The target is a DUF2344 domain-containing protein from Bacillota.

Target sequence: MIIRVKFTKKNYLKYISHLDLMRLFQRAFRRGHIPIKYSGGFNPQPKFSIANPLALGIESIEEYMDIDLYKKISTKDFIEIMNKELPDGIRILEAKYTEDKRSISSLISWSYYEIKFTAKKLNNKDEFQDLIGEWLKEDKIIIKKIRRKGNKITERDQDIKSFIGNIVIKDFSSKEDANTESVVRIDCLLKAGDKGNLKPTDFLDAMEKYLDVGIDFDTVEIKRLELFAEEKGRILSPM

Starting nanobody, numbered sequentially rather than by an antibody scheme: EVQLVESGGGVVQPGGSLRLSCVASRIDFSSYTFAWYRQTPGNQRDWLATIFDNGETLYADSVKGRFTVSRDNAKNTVYLQMNSLRPEDTALYYCRDTSTGYWGQGTLVTVSS

Backbone model:
């Protein structure tokens, strides 16, 4: 039976790798005596999966995980037990048993991000809005994906136009001392999952390449706020 | 930490209107983004509308033109004005603080003759 779980990855814990996050959960399952199923074979592994792994350094208030249990426990007890064994930046917020045969990873279709950065060549919010509008009018937005398999490096073009949803400028503050510099905060909806995946750093690289607003990448702060499923044109919470 | 309380649900005839309220406490309300969702039994929660901290709004296609989200920062309250209600709008309606991920308990809307 599957329990579907929403959790955070916040504070200092945004700097742990996906593999270390998996290890943190495995330890918490053991210490909490969670009745998790194990795979067969020589090296049994606990059966759980995290949807749409979060890149290192990105904070999130909404991550999802499926856990395969051999024994039912109340969702209230599950949350309480797990949160005692997890560090403060990783909190279980919600848990629900699901009969959905689709994995949480296959359900996720979009990630919603807040991104903050300094733009060194931009001092006008309306100009930024116009530049974004012109960019999104392009029929295609091509990025180059570089893949390393052993000693082989391959390069492929990827059209990310359909992977960019809404972009909303939330804050824009011009620096009075500098005639061209601004602190910018945007929200954006980016494709996630098996049918397409756009990392926020690739999104920012593509945006800077076209807009030329002088994004200072050392100042970039990224937060994942929501994950969505999409079904027949509807935008759904994964739970 | 954050606490969200929805109200204003009830029974209404098709074509009618309701205004839902969501009062938020224990947060810096003006800096937070809020969204409305609805849920029928056995289904996932449908996103309906978002109101950003800067006052901008987004709507799902299914409610665009019929529902209006608004906020009153002085009262720490988010509203959902629902007009031209249909039987398929019958659901439990949730307010969500998208900045922290907390949900309210929900308020029930029933549209029937």
């Amino acid at each position: 039976m599957i329990i579907r779980v929403k959790f955070t990855k916040k504070n200092y814990l945004k700097y742990i790798s996906h593999l270390d996050l998996m290890r943190l959960f495995q330890r918490a399952f053991r210490r909490g005596h969670i009745p998790i199923k194990y795979s067969g074979g020589f090296n049994p592994q606990p059966k759980f999966s995290i949807a749409n792994p979060l890149a290192l350094g990105i904070e999130s208030i909404e991550e999802y995980m499926d856990i395969d249990l051999y024994k039912k426990i109340s969702t209230k007890d599950f949350i309480e037990i797990m949160n005692k064994e997890l560090p403060d930046g990783i909190r279980i917020l919600e848990a629900k048993y699901t009969e959905d045969k689709r994995s949480i990873s296959s359900l996720i279709s979009w990630s919603y991000y807040e991104i903050k950065f300094t733009a060194k060549k931009l001092n006008n919010k309306d100009e930024f809005q116009d530049l974004i509008g012109e960019w999104l009018k392009e029929d295609k937005i091509i990025i180059k994906k570089i893949r390393r398999k052993g000693n082989k490096i391959t390069e492929r073009d990827q059209d990310i136009k359909s992977f960019i949803g809404n972009i909303v400028i939330k804050d824009f503050s011009s620096k009075e001392d500098a005639n061209t510099e601004s602190v910018v905060r945007i929200d954006c909806l980016l494709k996630a999952g098996d049918k397409g995946n756009l990392k926020p750093t690739d999104f920012l690289d593509a945006m800077e390449k076209y807009l030329d607003v002088g994004i200072d990448f050392d100042t970039v702060e990224i937060k994942r706020l929501e994950l969505f499923a999409e079904e027949k044109g509807r935008i759904l919470s994964p739970m | 930490e954050v606490q969200l309380v929805e109200s204003g649900g009830g029974v209404v005839q098709p074509g009618g209107s309701l205004r839902l309220s969501c009062v938020a406490s224990r947060i810096d309300f003006s800096s937070y983004t809020f969204a409305w969702y609805r849920q029928t039994p056995g289904n996932q929660r449908d996103w309906l509308a978002t109101i950003f901290d800067n006052g901008e709004t987004l709507y799902a296609d299914s409610v665009k033109g019929r529902f209006t989200v608004s906020r009153d920062n002085a009262k720490n309250t988010v509203y959902l004005q629902m007009n031209s209600l249909r039987p398929e709008d019958t659901a439990l309606y949730y307010c969500r603080d998208t900045s922290t991920g907390y949900w309210g308990q929900g308020t029930l809307v029933t549209v029937s003759s």

All structures and binding effects described here were predicted by computation, and none was measured.

## Variant 1: Glu56His

Glu56, in the binder's CDR2, only grazed target Val168. Following Glu56His, the nanobody was predicted to bind far less tightly than the starting design, which remained the current lead. The variant could not be placed reliably on the target. The rigid imidazole may have fitted poorly where a flexible side chain had been.

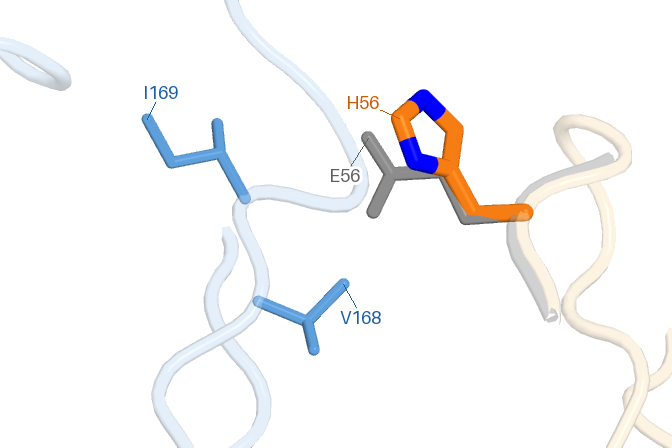
Glu56His overlaid on the earlier pose near target Val168 and Ile169, with the old side chain gray, the new one orange and target residues blue. The close-ups each come from a single predicted structure, whose polar contacts are dashed; the discussion ignores those that don't recur across predictions.

## Variant 2: Gly101Asp

Gly101, in CDR3, made glancing contact with target Lys6 and Ile61. Against the current lead, Gly101Asp likely lost on binding by a wide margin. No dependable binding mode emerged. An aspartate might have paired with Lys6, but the loop perhaps needed glycine's small size or backbone freedom.

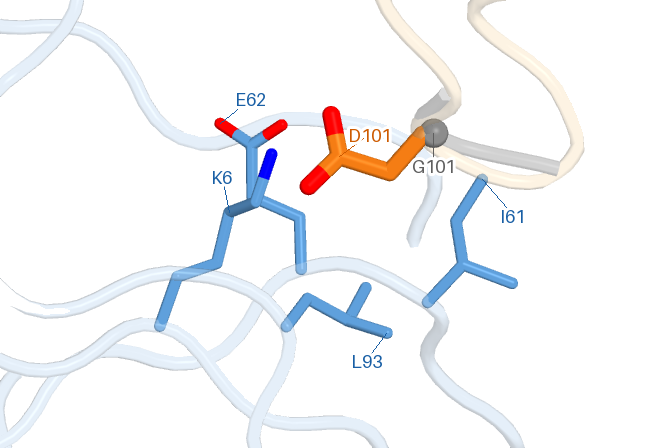
Gly101Asp overlaid on the earlier pose, with target Lys6, Ile61, Glu62 and Leu93.

## Variant 3: Glu56Gln

Glu56Gln swapped the binder's carboxylate beside target Val168 for an amide of similar shape. Predicted binding improved, and this variant became the current lead. Gln56 formed a hydrogen bond to the backbone of target Ile169. An amide can donate a hydrogen bond where a carboxylate cannot, which plausibly explained the gain. Histidine can donate too, so glutamine's reach and flexibility probably also mattered.

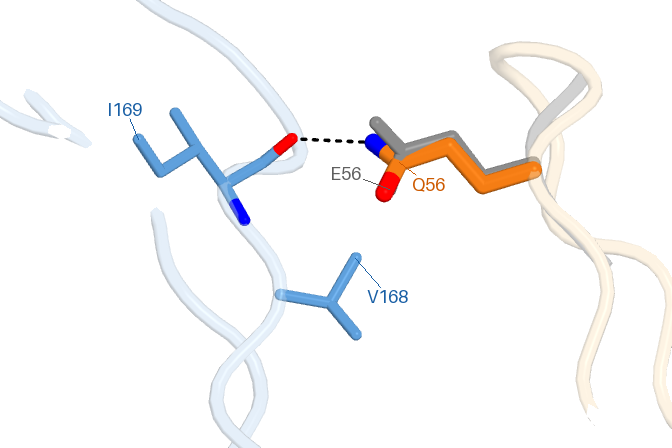
Glu56Gln beside target Val168 and Ile169.

## Variant 4: Gly101Phe

Gly101Phe put an aromatic ring where the binder's glycine had brushed target Lys6 and Ile61. Introducing it was predicted to lower binding sharply. The complex was too uncertain to assign contacts, but similar losses with an acidic and a hydrophobic residue suggested a problem of space or loop shape.

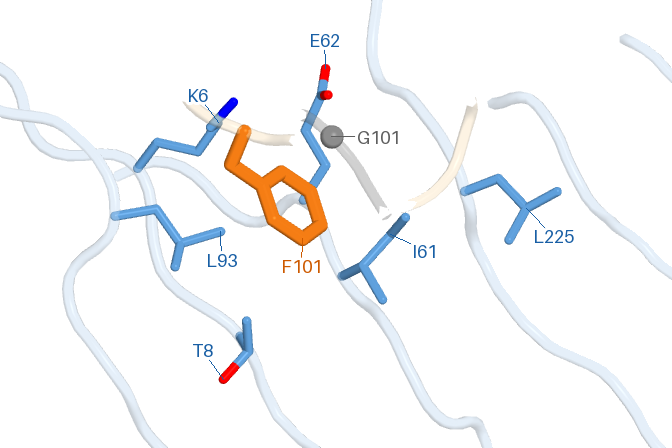
Gly101Phe overlaid on the earlier pose, near target Lys6, Ile61, Glu62 and Leu225.

## Variant 5: Thr98Met

Thr98, in CDR3, rested against target Glu226. In the Thr98Met variant, modelled recognition of the target was much poorer than in the current lead. No convincing arrangement of the two proteins was found. A long, nonpolar side chain may have been a poor substitute for a compact, polar one beside that carboxylate.

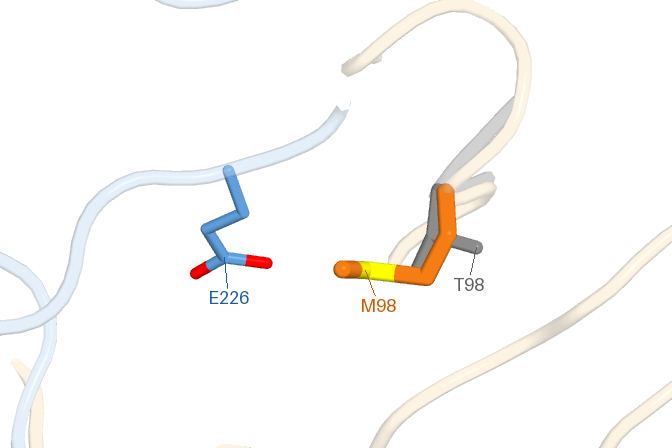
Thr98Met next to target Glu226.

## Variant 6: Leu58Tyr

Leu58, in CDR2, lay in light contact with target Asn166. By the model's reckoning, the Leu58Tyr variant was a far weaker binder than the current lead. Its position on the target was unresolved. Tyrosine can hydrogen-bond to asparagine, but its ring was possibly too bulky here.

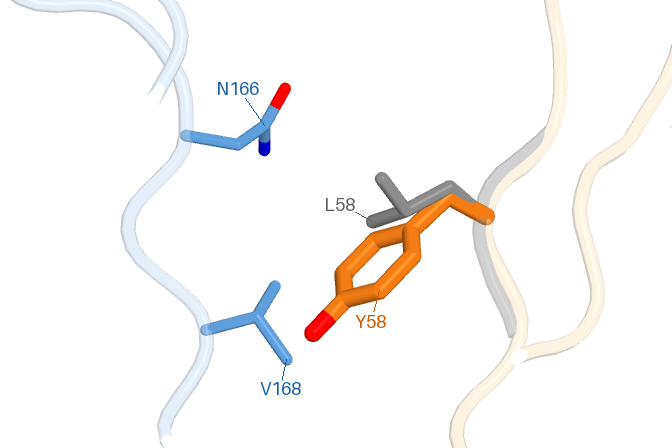
Leu58Tyr overlaid on the earlier pose, with target Asn166 and Val168.

## Variant 7: Arg96Asn

Arg96, in CDR3, formed salt bridges with target Glu62 and Glu226 and leaned on the latter, although it also sat near the positive charge of target Lys6. Following Arg96Asn, the nanobody was expected to bind much more weakly than the current lead. No trustworthy complex resulted. A short, neutral asparagine cannot form either salt bridge, and that loss presumably outweighed any relief of repulsion from Lys6.

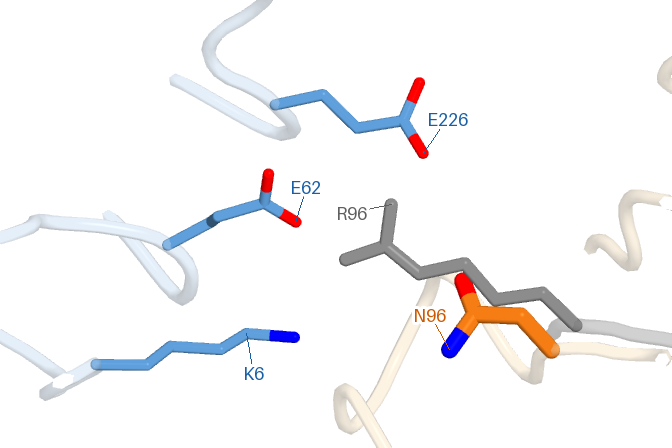
Arg96Asn with target Lys6, Glu62 and Glu226.

## Variant 8: Gly101Asn

Gly101Asn added a small, neutral amide where CDR3 skimmed target Lys6 and Ile61. Against the current lead, it likely lost heavily on binding. Its placement was unreliable. Charged, aromatic and neutral polar replacements had now all fared badly, suggesting that this position had no room for a side chain or needed a backbone conformation favored by glycine.

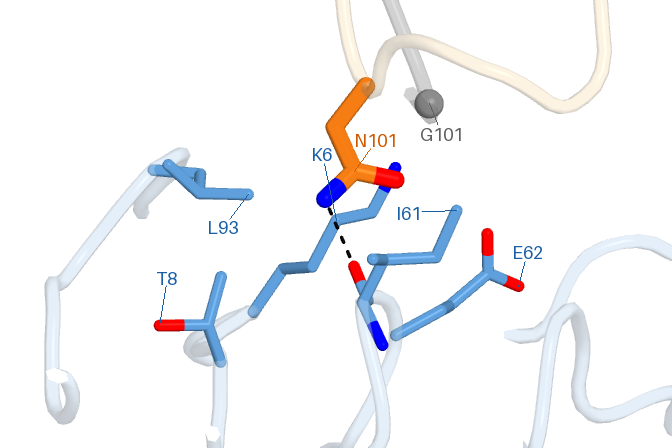
Gly101Asn among target Lys6, Thr8, Ile61, Glu62 and Leu93.

## Variant 9: Thr98Ala

Thr98Ala trimmed the binder side chain lying against target Glu226 to a methyl group. Introducing it lowered predicted binding far below that of the current lead. The model settled on no clear complex. Crowding could hardly explain this loss, so threonine probably contributed something of its own, through its hydroxyl or its branched shape.

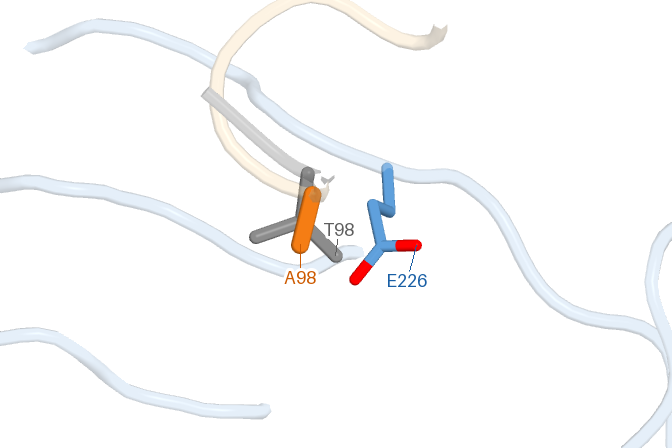
Thr98Ala overlaid on the earlier pose beside target Glu226.

## Variant 10: Thr98Trp

Thr98Trp replaced the same binder threonine, nestled against target Glu226, with a large aromatic residue. In this variant, computed recognition was far poorer than in the current lead. No contacts could be read with confidence. With smaller, longer and aromatic residues all disfavored, the site appeared to need threonine's particular size and polarity.

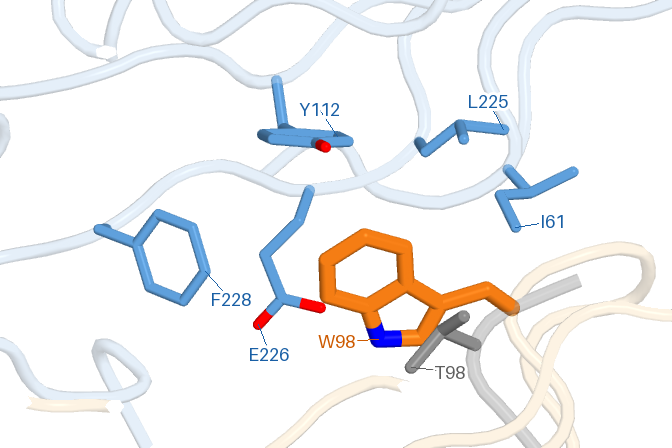
Thr98Trp with target Ile61, Tyr112, Leu225, Glu226 and Phe228.

## Variant 11: Asp53Glu

In the current lead, CDR2 Asp53 formed a salt bridge with target Arg185, and Asp53Glu lengthened it by one methylene. By the model's reckoning, this variant was a stronger binder, and it became the current lead, retaining Gln56. Glu53 made the same salt bridge. The extra reach may have eased the geometry of the ion pair, though the contacts alone did not explain the gain.

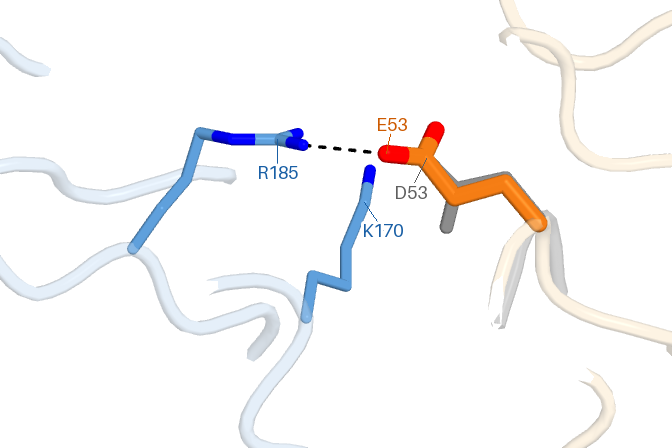
Asp53Glu near target Lys170 and Arg185.

## Variant 12: Thr100Arg

Thr100, in CDR3, only just reached target Ile61. Following Thr100Arg, the nanobody was predicted to bind more tightly, and the mutation joined Glu56Gln and Asp53Glu in the current lead. Arg100 had the same marginal contact with Ile61 and gained no salt bridge, so the contacts left the improvement unexplained.

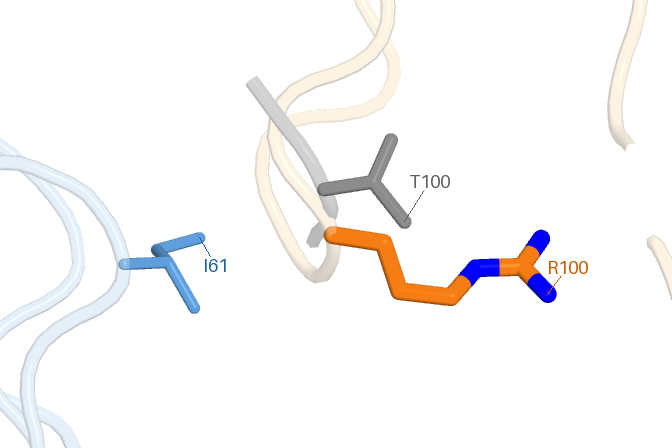
Thr100Arg beside target Ile61.

## Variant 13: Ser99Tyr

Ser99, in CDR3, lightly touched target Ile61, Lys170 and Leu225. Against the current lead, Ser99Tyr likely lost a great deal of binding. Yet Tyr99 hydrogen-bonded to target Glu114 and lay against both that residue and Leu225. These added contacts did not account for the loss, although accommodating the ring might have strained the loop.

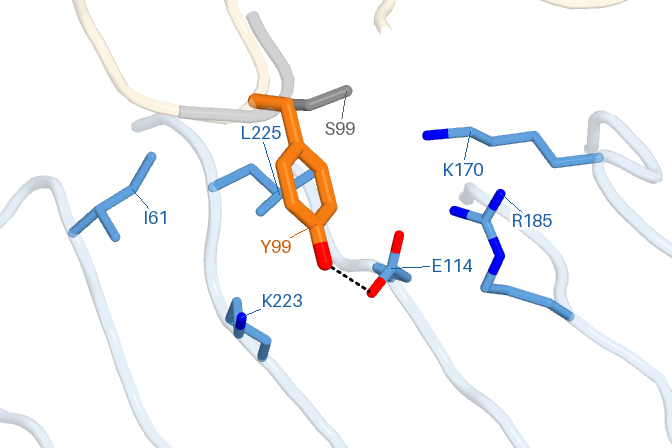
Ser99Tyr near target Ile61, Glu114, Lys170 and Leu225.

## Variant 14: Phe52Leu

Phe52, in CDR2, pressed against target Val168, Lys170 and Asp187. In the Phe52Leu variant, predicted recognition was much poorer than in the current lead. Leu52 kept the contacts with Val168 and Lys170 but lost the one with Asp187. Hydrophobicity alone seemed insufficient, probably because the broad, flat ring covered these strands more fully than leucine could.

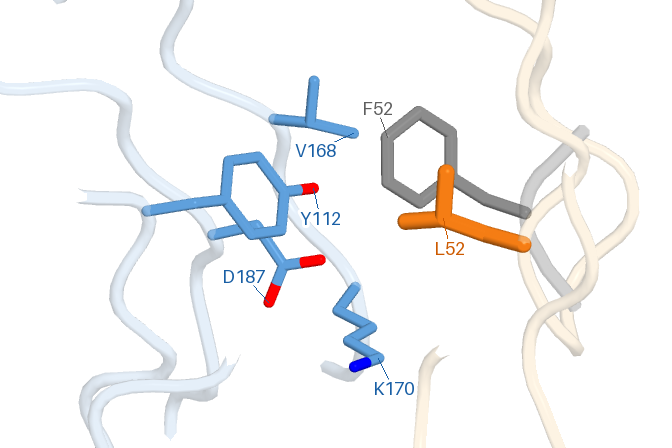
Phe52Leu with target Tyr112, Val168, Lys170 and Asp187.

## The resulting design

The best design overall was Asp53Glu/Glu56Gln/Thr100Arg, which was predicted to bind far better than the starting nanobody and had a confidently modelled interface.

Final sequence: EVQLVESGGGVVQPGGSLRLSCVASRIDFSSYTFAWYRQTPGNQRDWLATIFENGQTLYADSVKGRFTVSRDNAKNTVYLQMNSLRPEDTALYYCRDTSRGYWGQGTLVTVSS

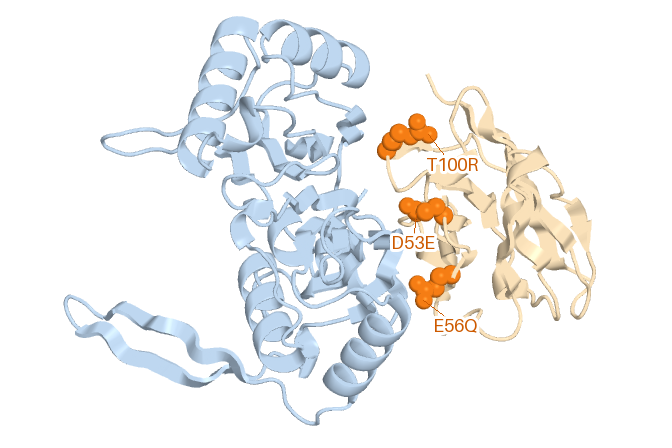
The whole final complex, with the target pale blue, the binder pale orange and the Asp53Glu/Glu56Gln/Thr100Arg side chains as orange spheres.

## What the target wants from a binder

Framework residues carried much of the modelled interface, though none was varied. Binder Gln44, Arg45 and Trp47 hydrogen-bonded to the backbone of the target's C-terminal stretch, between Ile235 and Pro238, while binder Asp46 formed a salt bridge with target Arg234. Binder Tyr37 hydrogen-bonded to target Glu226 and rested on target Phe228.

In CDR2, the predictions favored aromatic Phe52 over target Val168, Lys170 and Asp187, and the longer acid Glu53 opposite target Arg185. Binder Asn54 hydrogen-bonded to the backbone of target Ile169. A flexible, neutral amide was preferred at binder position 56, although its own bond to Ile169 was not evident in the final complex. Histidine there and tyrosine in place of binder Leu58 were strongly disfavored.

In CDR3, the predictions favored long, positive Arg96 bridging target Glu62 and Glu226, compact, polar Thr98 against that same Glu226, small Ser99, and Gly101. Arginine was preferred at position 100 for no visible reason. Elsewhere in this loop, the predictions argued against adding bulk, trimming Thr98, removing the charge of Arg96 or giving Gly101 a side chain.